Nanobody variants against a bacterial DUF2251 protein

The target is a bacterial DUF2251 domain-containing protein. Its site is a set of strands with flanking loops, offering aromatic and aliphatic side chains alongside several acidic ones.

Target sequence: MAQLPLYLTSEIKDFTVGTPKVLESFSKHIPYGVVFEDDGDTGYFYAASQDGILDALHIYNVEDVSDKHIPNHVLILWDDACTIAALCINDYIHAVYDFVEQAGYCRNGFPEAGGEWVKVENRVLDDELLDKILSRKST

Starting nanobody (VHH): EVQLVESGGGLVQPGGSLTLSCAASGFTSIPKLMAWYRQAPGKKRELVAFILFIGAAAYMDSVKGRFTISRDNAKNSVYLQMNSLRAEDTAVYYCAAWEGGPFSLSWGQGTLVTVSS

A model of the two together, with the target as the first chain:
């Protein structure tokens, strides 16, 4: 089964958890964008379009991270069609936005989706769901 | 209860400038995200710009280079500096904020900006 390729659009190579920082990726040709922010207390991943701020996904609480001083490599990745965006930290995908299905997923499933986006019963990102999202020929 | 109060709207000529302000109150913590939206007559409300807690901002393409969003966390306020105004910028401008938790924006009542000669 071929997986959908994801391409790096932006990165922070030596990120320290709890240091205020932003990493963003917006497409000039498609009205979607995503932003990762560590505000010193929490890490969040946001989705936006020309129509509004679409969703927010909790990534971590800084106080709960055990090895803050270990450098982190933070990536934002998109598929070629710019319909799937992923947040990857140290080679682990923490969150995914699916702009076609209008849904966001993260490892702890928090917070509950709002606005006009799809309110999936369980928005926990596990490896099975990730494989389904990235499959070009699922089923 | 949470309140967002916009001010600074008015009538301005094309090419002119205007600064919108929004004061937030009643939140239990400083909002993680603040934003400006606008709604022109007969159109749906659209995002103009948003700004995150540490000051990272994003803009719709039609306002990039002309509008600047900023926030003052000590005053719990967000601002929109609008330069080089055009007739198409005429709209009611709304302040919005999200404190965290379940994703639901709080909204102000709006302030009218009219760009006309």
């Amino acid at each position: 089964m071929a997986q959908l390729p994801l391409y790096l659009t932006s990165e922070i190579k030596d990120f320290t958890v709890g240091t205020p920082k932003v990493l963003e990726s917006f497409s000039k040709h498609i009205p979607y964008g995503v932003v990762f922010e560590d505000d010193g207390d929490t890490g969040y991943f946001y989705a936006a379009s020309q129509d509004g701020i679409l969703d927010a996904l909790h990534i971590y609480n800084v106080e709960d991270v055990s090895d803050k001083h270990i450098p982190n490599h933070v990536l934002i990745l998109w598929d070629d069609a710019c319909t799937i965006a992923a947040l990857c930290i140290n080679d682990y995908i923490h969150a995914v936005y699916d702009f076609v299905e209008q849904a966001g997923y993260c490892r702890n499933g928090f917070p509950e989706a709002g606005g006009e986006w799809v309110k999936v019963e369980n928005r926990v990102l596990d490896d099975e769901l990730l494989d389904k999202i990235l499959s070009r020929k699922s089923t | 209860e949470v309140q967002l109060v916009e001010s600074g709207g008015g009538l301005v000529q094309p090419g002119g400038s205007l600064t919108l302000s929004c004061a937030a109150s009643g939140f239990t913590s400083i909002p993680k995200l603040m934003a400006w939206y606008r709604q022109a007559p007969g159109k749906k409300r659209e995002l103009v710009a948003f700004i995150l807690f540490i000051g990272a901002a994003a803009y719709m393409d039609s306002v990039k280079g002309r509008f600047t969003i900023s926030r003052d966390n000590a005053k719990n306020s967000v601002y929109l500096q609008m330069n080089s105004l055009r007739a198409e910028d005429t709209a009611v401008y709304y302040c919005a904020a999200w404190e965290g938790g379940p994703f639901s924006l709080s909204w102000g009542q709006g302030t009218l900006v009219t760009v006309s000669s």

All structures and outcomes here come from comparing computed predictions, and none is measured. Numbering runs sequentially along each chain, without an antibody scheme. Target residues are labelled as such, and all others are the binder's. Each variant is built on and compared with the incumbent, the best design so far.

We begin with L33R+W98R. L33 in CDR1 rests on target Y46 and I53, and W98 in CDR3 on target Y44, Y46 and A56. Per the model, the pair probably impairs recognition severely. No reliable bound arrangement emerges. Two charged side chains plausibly suit this hydrophobic patch poorly, though their effects cannot be separated.

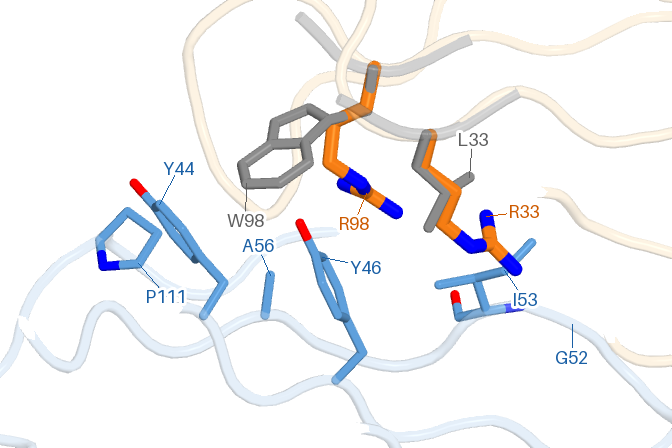
L33R+W98R overlaid on the earlier pose near target Y44, Y46 and I53, with old side chains gray, new ones orange and target residues blue. Throughout, dashed lines are the polar contacts of just the one model drawn; some don't hold up in repeat predictions, and the text doesn't count them.

In K32L+I54V, the original K32 forms a salt bridge with target D39, hydrogen-bonds to target T42 and touches target Y44. I54 in CDR2 lies against target P20, K21, V22, E37 and D39. The replacements make predicted binding far weaker, and the binder cannot be placed with confidence. The lost charge, the shorter side chain or both may be responsible.

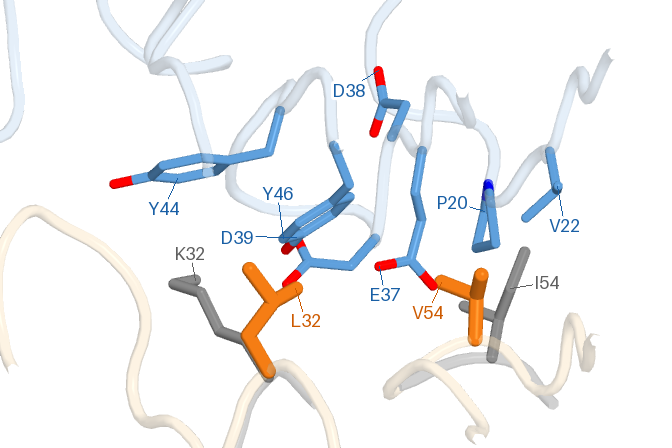
K32L+I54V overlaid on the earlier pose near target V22, D39 and Y44.

I54N changes only that isoleucine, which also makes a backbone hydrogen bond to target E37. The prediction is a much worse binder, with no dependable pose. Asparagine is similar in size but polar, so the surface around target P20 and V22 seems to prefer a nonpolar partner.

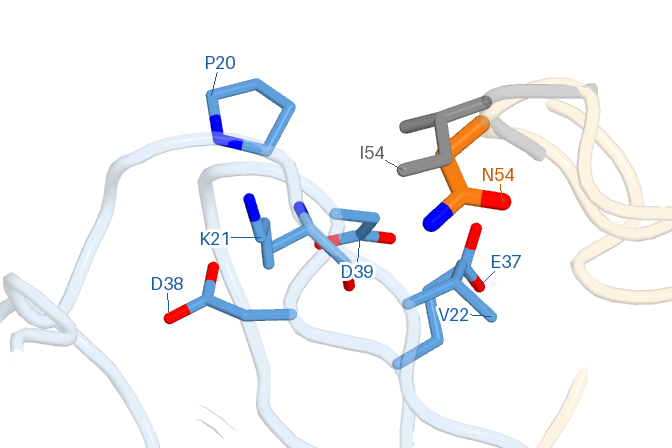
I54N overlaid on the earlier pose near target P20, V22 and E37.

L33M+A58V+P102D involves all three CDRs. L33 meets target Y46 and I53, A58 meets target F26, and P102 grazes target P111 and E112. When these are applied, modelled contact should strengthen, and this variant becomes the incumbent. M33 and V58 keep the same partners, while D102 sits near the like charge of target E112. Valine may fill the space by target F26 better, but the contacts do not settle the cause.

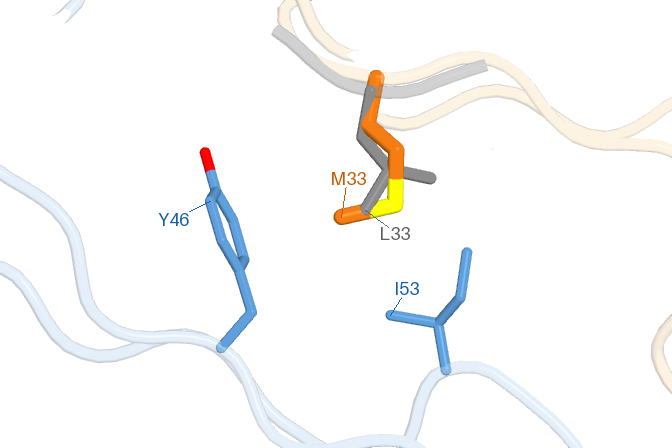
L33M beside target Y46 and I53.

W98I+D102K replaces the tryptophan on target Y44, Y46 and A56 and reverses the charge near target E112. The binder is predicted to be looser than the incumbent. I98 reaches only target I53, K102 merely brushes target P111, and F103 loses its backbone hydrogen bond to target E112. Uncovering the two target tyrosines is a likely cost.

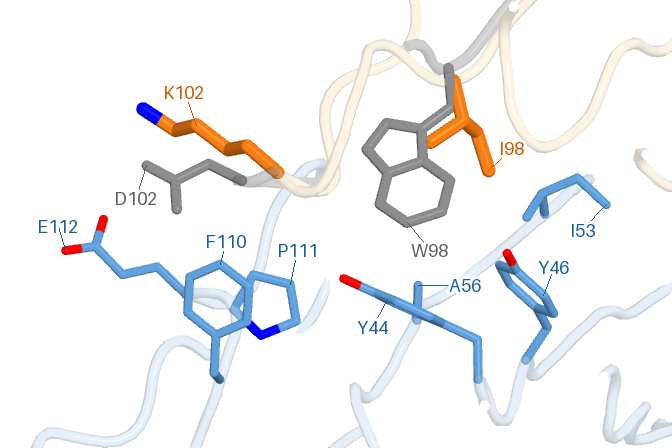
W98I+D102K near target Y44, Y46, I53 and E112.

D102K+F103I pairs that charge reversal with a replacement of F103, which covers target I53, L54, D55 and A56. With both in place, computed binding falls steeply, and no trustworthy pose remains. A branched isoleucine may be unable to span the stretch that the flat ring covers.

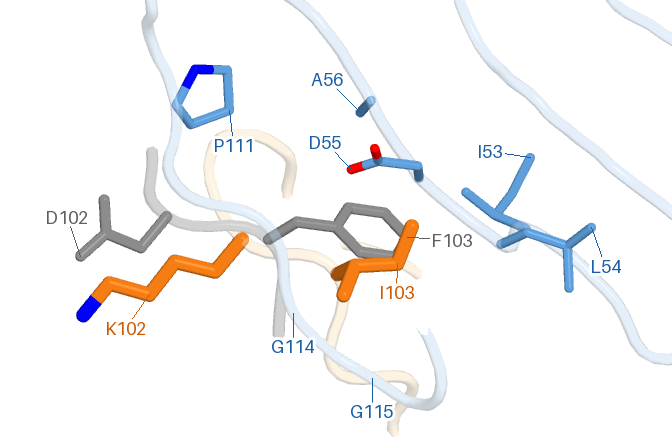
D102K+F103I near target I53, D55, A56 and P111.

F50W+D102K combines the same reversal with a larger ring at F50, which contacts target A48 and I53. Per the model, recognition probably stays about the same, and the incumbent remains. W50 lies on target V35, Y46 and I53, and K102 forms a salt bridge with target E112, for no net gain. Lysine appears tolerable here, which points toward W98I and F103I as the causes of the two preceding losses.

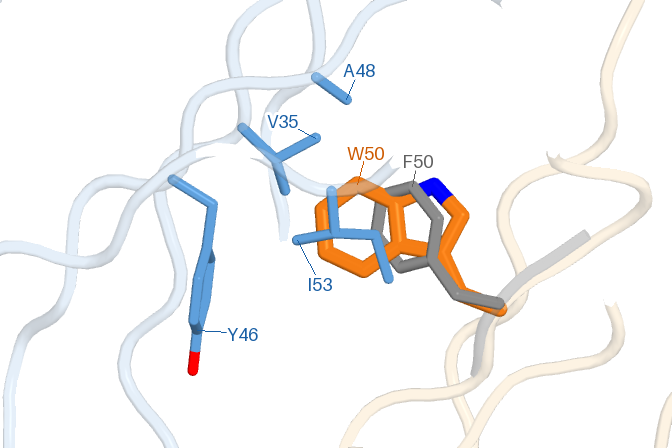
F50W among target V35, Y46, A48 and I53.

M33W+W98H alters two residues sharing target Y46, with M33 also on target I53 and W98 on target Y44 and A56. This makes expected binding much weaker and leaves the pose uncertain. Tryptophan may crowd position 33, while histidine offers less nonpolar surface at 98.

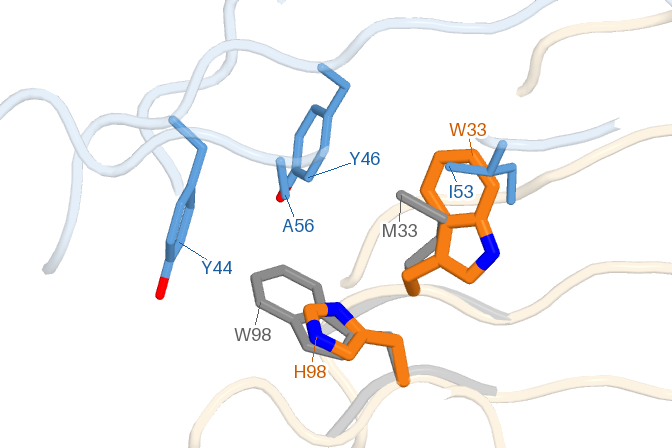
M33W+W98H overlaid on the earlier pose near target Y44, Y46 and I53.

D102P returns the aspartate near target E112 to proline. The model reads this as a probably neutral change, so D102 is kept. Proline again only skims target P111 and E112. The like charges apparently cost little, and the earlier gain likely came from L33M, A58V or both.

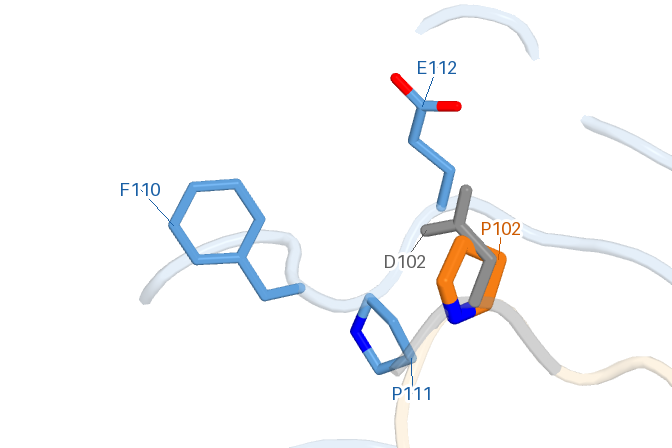
D102P near target F110, P111 and E112.

D102Y+F103Y puts a ring beside target E112 and adds a hydroxyl to the ring lying along target I53 to A56. With these applied, modelled contact should weaken sharply. Y102 leans on target E112 and Y103 hydrogen-bonds to the backbone of target I53, but the backbone bond to target E112 disappears and M33 leaves target Y46. Accommodating the tyrosines may shift the loop, so a new hydrogen bond need not be a net benefit.

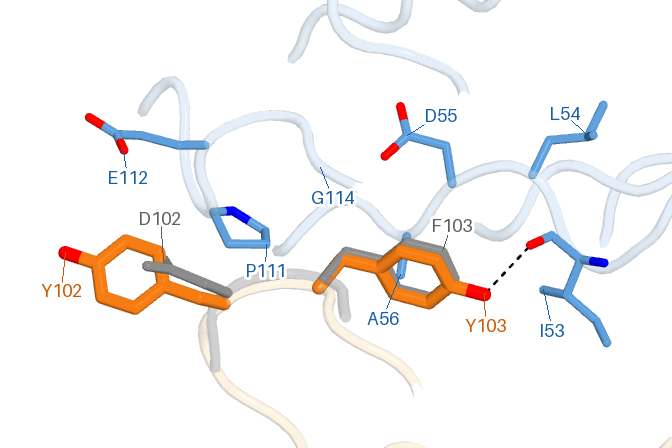
D102Y+F103Y near target I53, D55, A56 and E112.

I54Y+D102W introduces large aromatics where isoleucine meets target P20, K21, V22 and D39 and aspartate faces target E112. The predicted complex is far looser than the incumbent's. Y54 retains only target P20 and D39. W102 touches target E112, but F103 loses its backbone bond there. Tyrosine may fit the isoleucine's niche badly, although either replacement could contribute.

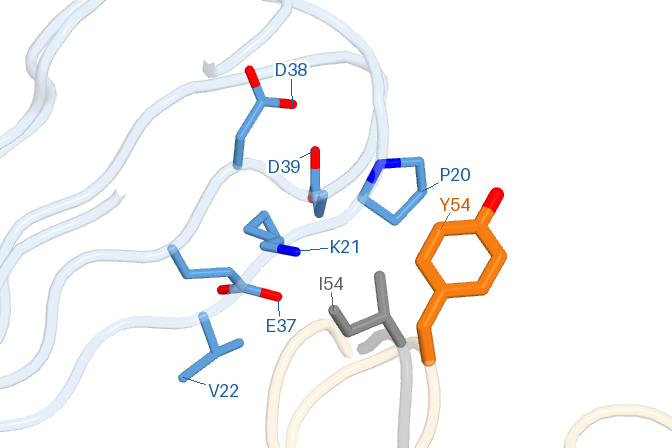
I54Y near target P20, V22 and D39.

F50A+F53M removes two CDR2 rings, F50 from target A48 and I53, and F53 from target D39. With these in place, predicted binding drops a long way, and the model finds no convincing placement. Alanine probably leaves a cavity at 50, while the share due to M53 is unknown.

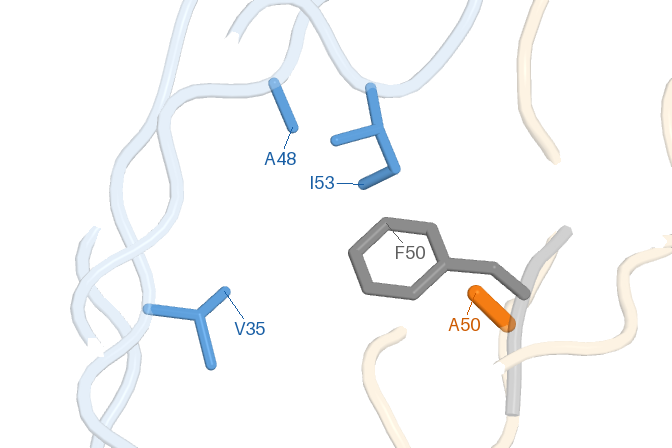
F50A near target V35, A48 and I53.

M33Y+I54N+W98K changes both residues on target Y46, plus the isoleucine beside target P20 and V22. According to the model, recognition probably suffers greatly, with no reliable contacts to inspect. I54N was damaging alone in the starting design and may suffice here, so we learn little about the other two.

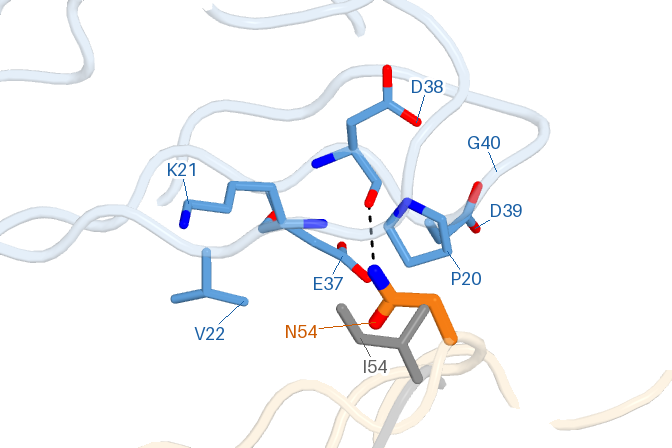
I54N near target P20, V22, E37 and D39.

F103R alone exchanges the ring on target I53 to A56 for a flexible, charged chain. It makes computed binding far weaker. R103 only grazes target A113 and G114. In the framework, Y37 loses its hydrogen bond to the backbone of target I53, and K44 its salt bridge with target D51. The phenylalanine seems to anchor more than its own neighbourhood.

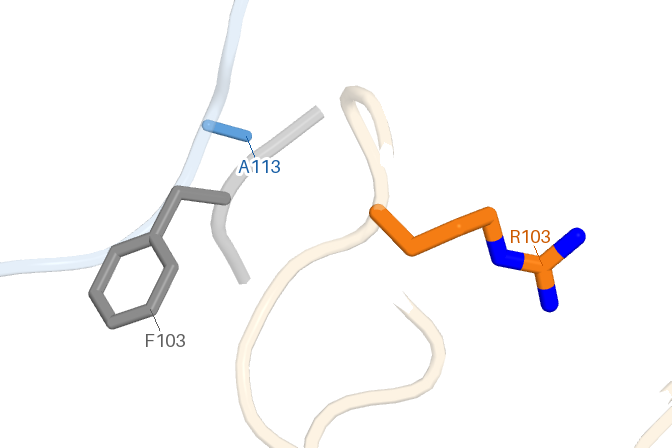
F103R near target A113, with the old binder overlaid on the new pose.

D102F+F103R+L105I repeats that replacement, adds a ring near target E112 and alters L105, which has no stable target partner. This is probably a much worse binder in the model, and its pose is unresolved. The added nonpolar replacements apparently cannot compensate for arginine at 103.

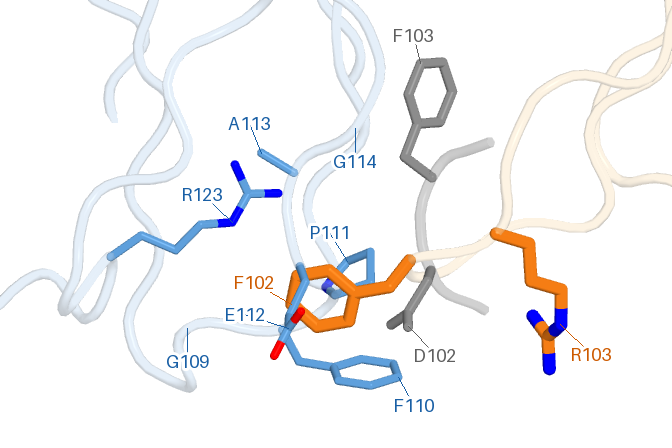
D102F+F103R overlaid on the earlier pose near target F110, P111 and E112.

V58I adds one carbon to the CDR2 side chain touching target F26. When it is applied, predicted contact should strengthen, and the variant becomes the incumbent. I58 keeps target F26 and also reaches target V35. This single replacement earns the credit, most likely by filling nonpolar space between the two.

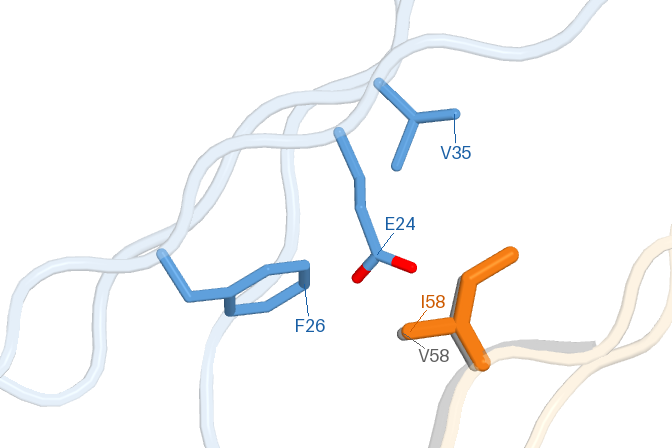
V58I near target E24, F26 and V35.

M33L+D102L restores leucine where methionine meets target Y46 and I53, and removes the charge near target E112. The binder is predicted to be tighter than the incumbent and takes its place. L33 keeps the same partners, and L102 rests against target E112. K32 regains target Y44, while F53 and I54 recover backbone hydrogen bonds to target E37. The whole binder may seat better, but neither replacement is isolated.

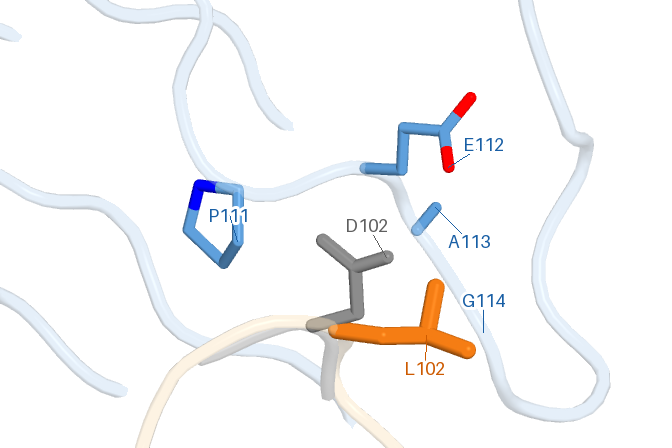
D102L near target P111, E112 and A113.

F103V shrinks the residue that covers target I53 to A56 and now shares backbone hydrogen bonds with target E112, G114 and G115. With valine in place, modelled binding falls, so F103 stays. V103 holds no lasting target contact, although L102 picks up target F110. Valine is probably too short to reach the strand and hold the loop in position.

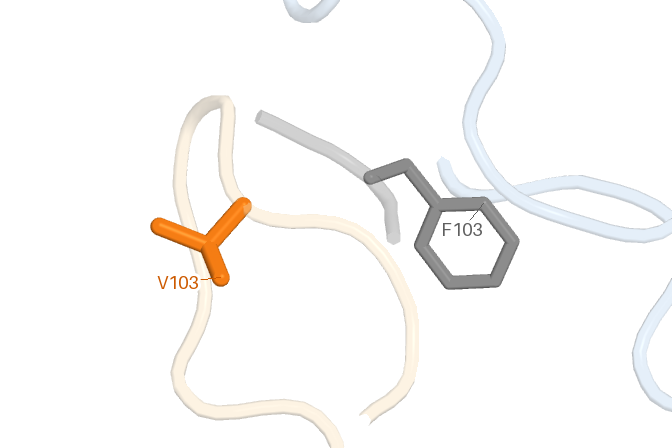
F103V, with the old binder overlaid on the new pose.

The best design overall is the incumbent produced by M33L+D102L. It differs from the start by A58I+P102L, has a confidently modelled interface and is predicted to bind far better.

Its sequence: EVQLVESGGGLVQPGGSLTLSCAASGFTSIPKLMAWYRQAPGKKRELVAFILFIGAAIYMDSVKGRFTISRDNAKNSVYLQMNSLRAEDTAVYYCAAWEGGLFSLSWGQGTLVTVSS

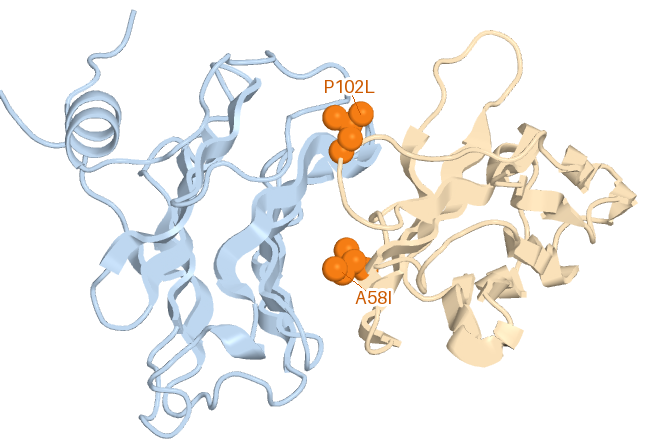
The whole final complex, target pale blue and binder pale orange, with I58 and L102 as orange spheres.

The predictions favor a hydrophobic core with phenylalanine at 103 along target I53 to A56, tryptophan at 98 on target Y44 and Y46, and leucine or methionine at 33. In CDR2 they favor an aromatic at 50, isoleucine at 54 beside target P20 and V22, and isoleucine at 58 spanning target F26 and V35. The best design also keeps K32 paired with target D39 and framework Y37 and L47 hydrogen-bonded to the target backbone. Position 102 tolerates several side chains, with leucine in the best combination. The clearest things to avoid are asparagine at 54 and arginine or valine at 103. Combined replacements also argue against charged or aromatic residues at 33, smaller or charged ones at 98, tyrosine at 54 or 103, and stripping the rings from CDR2.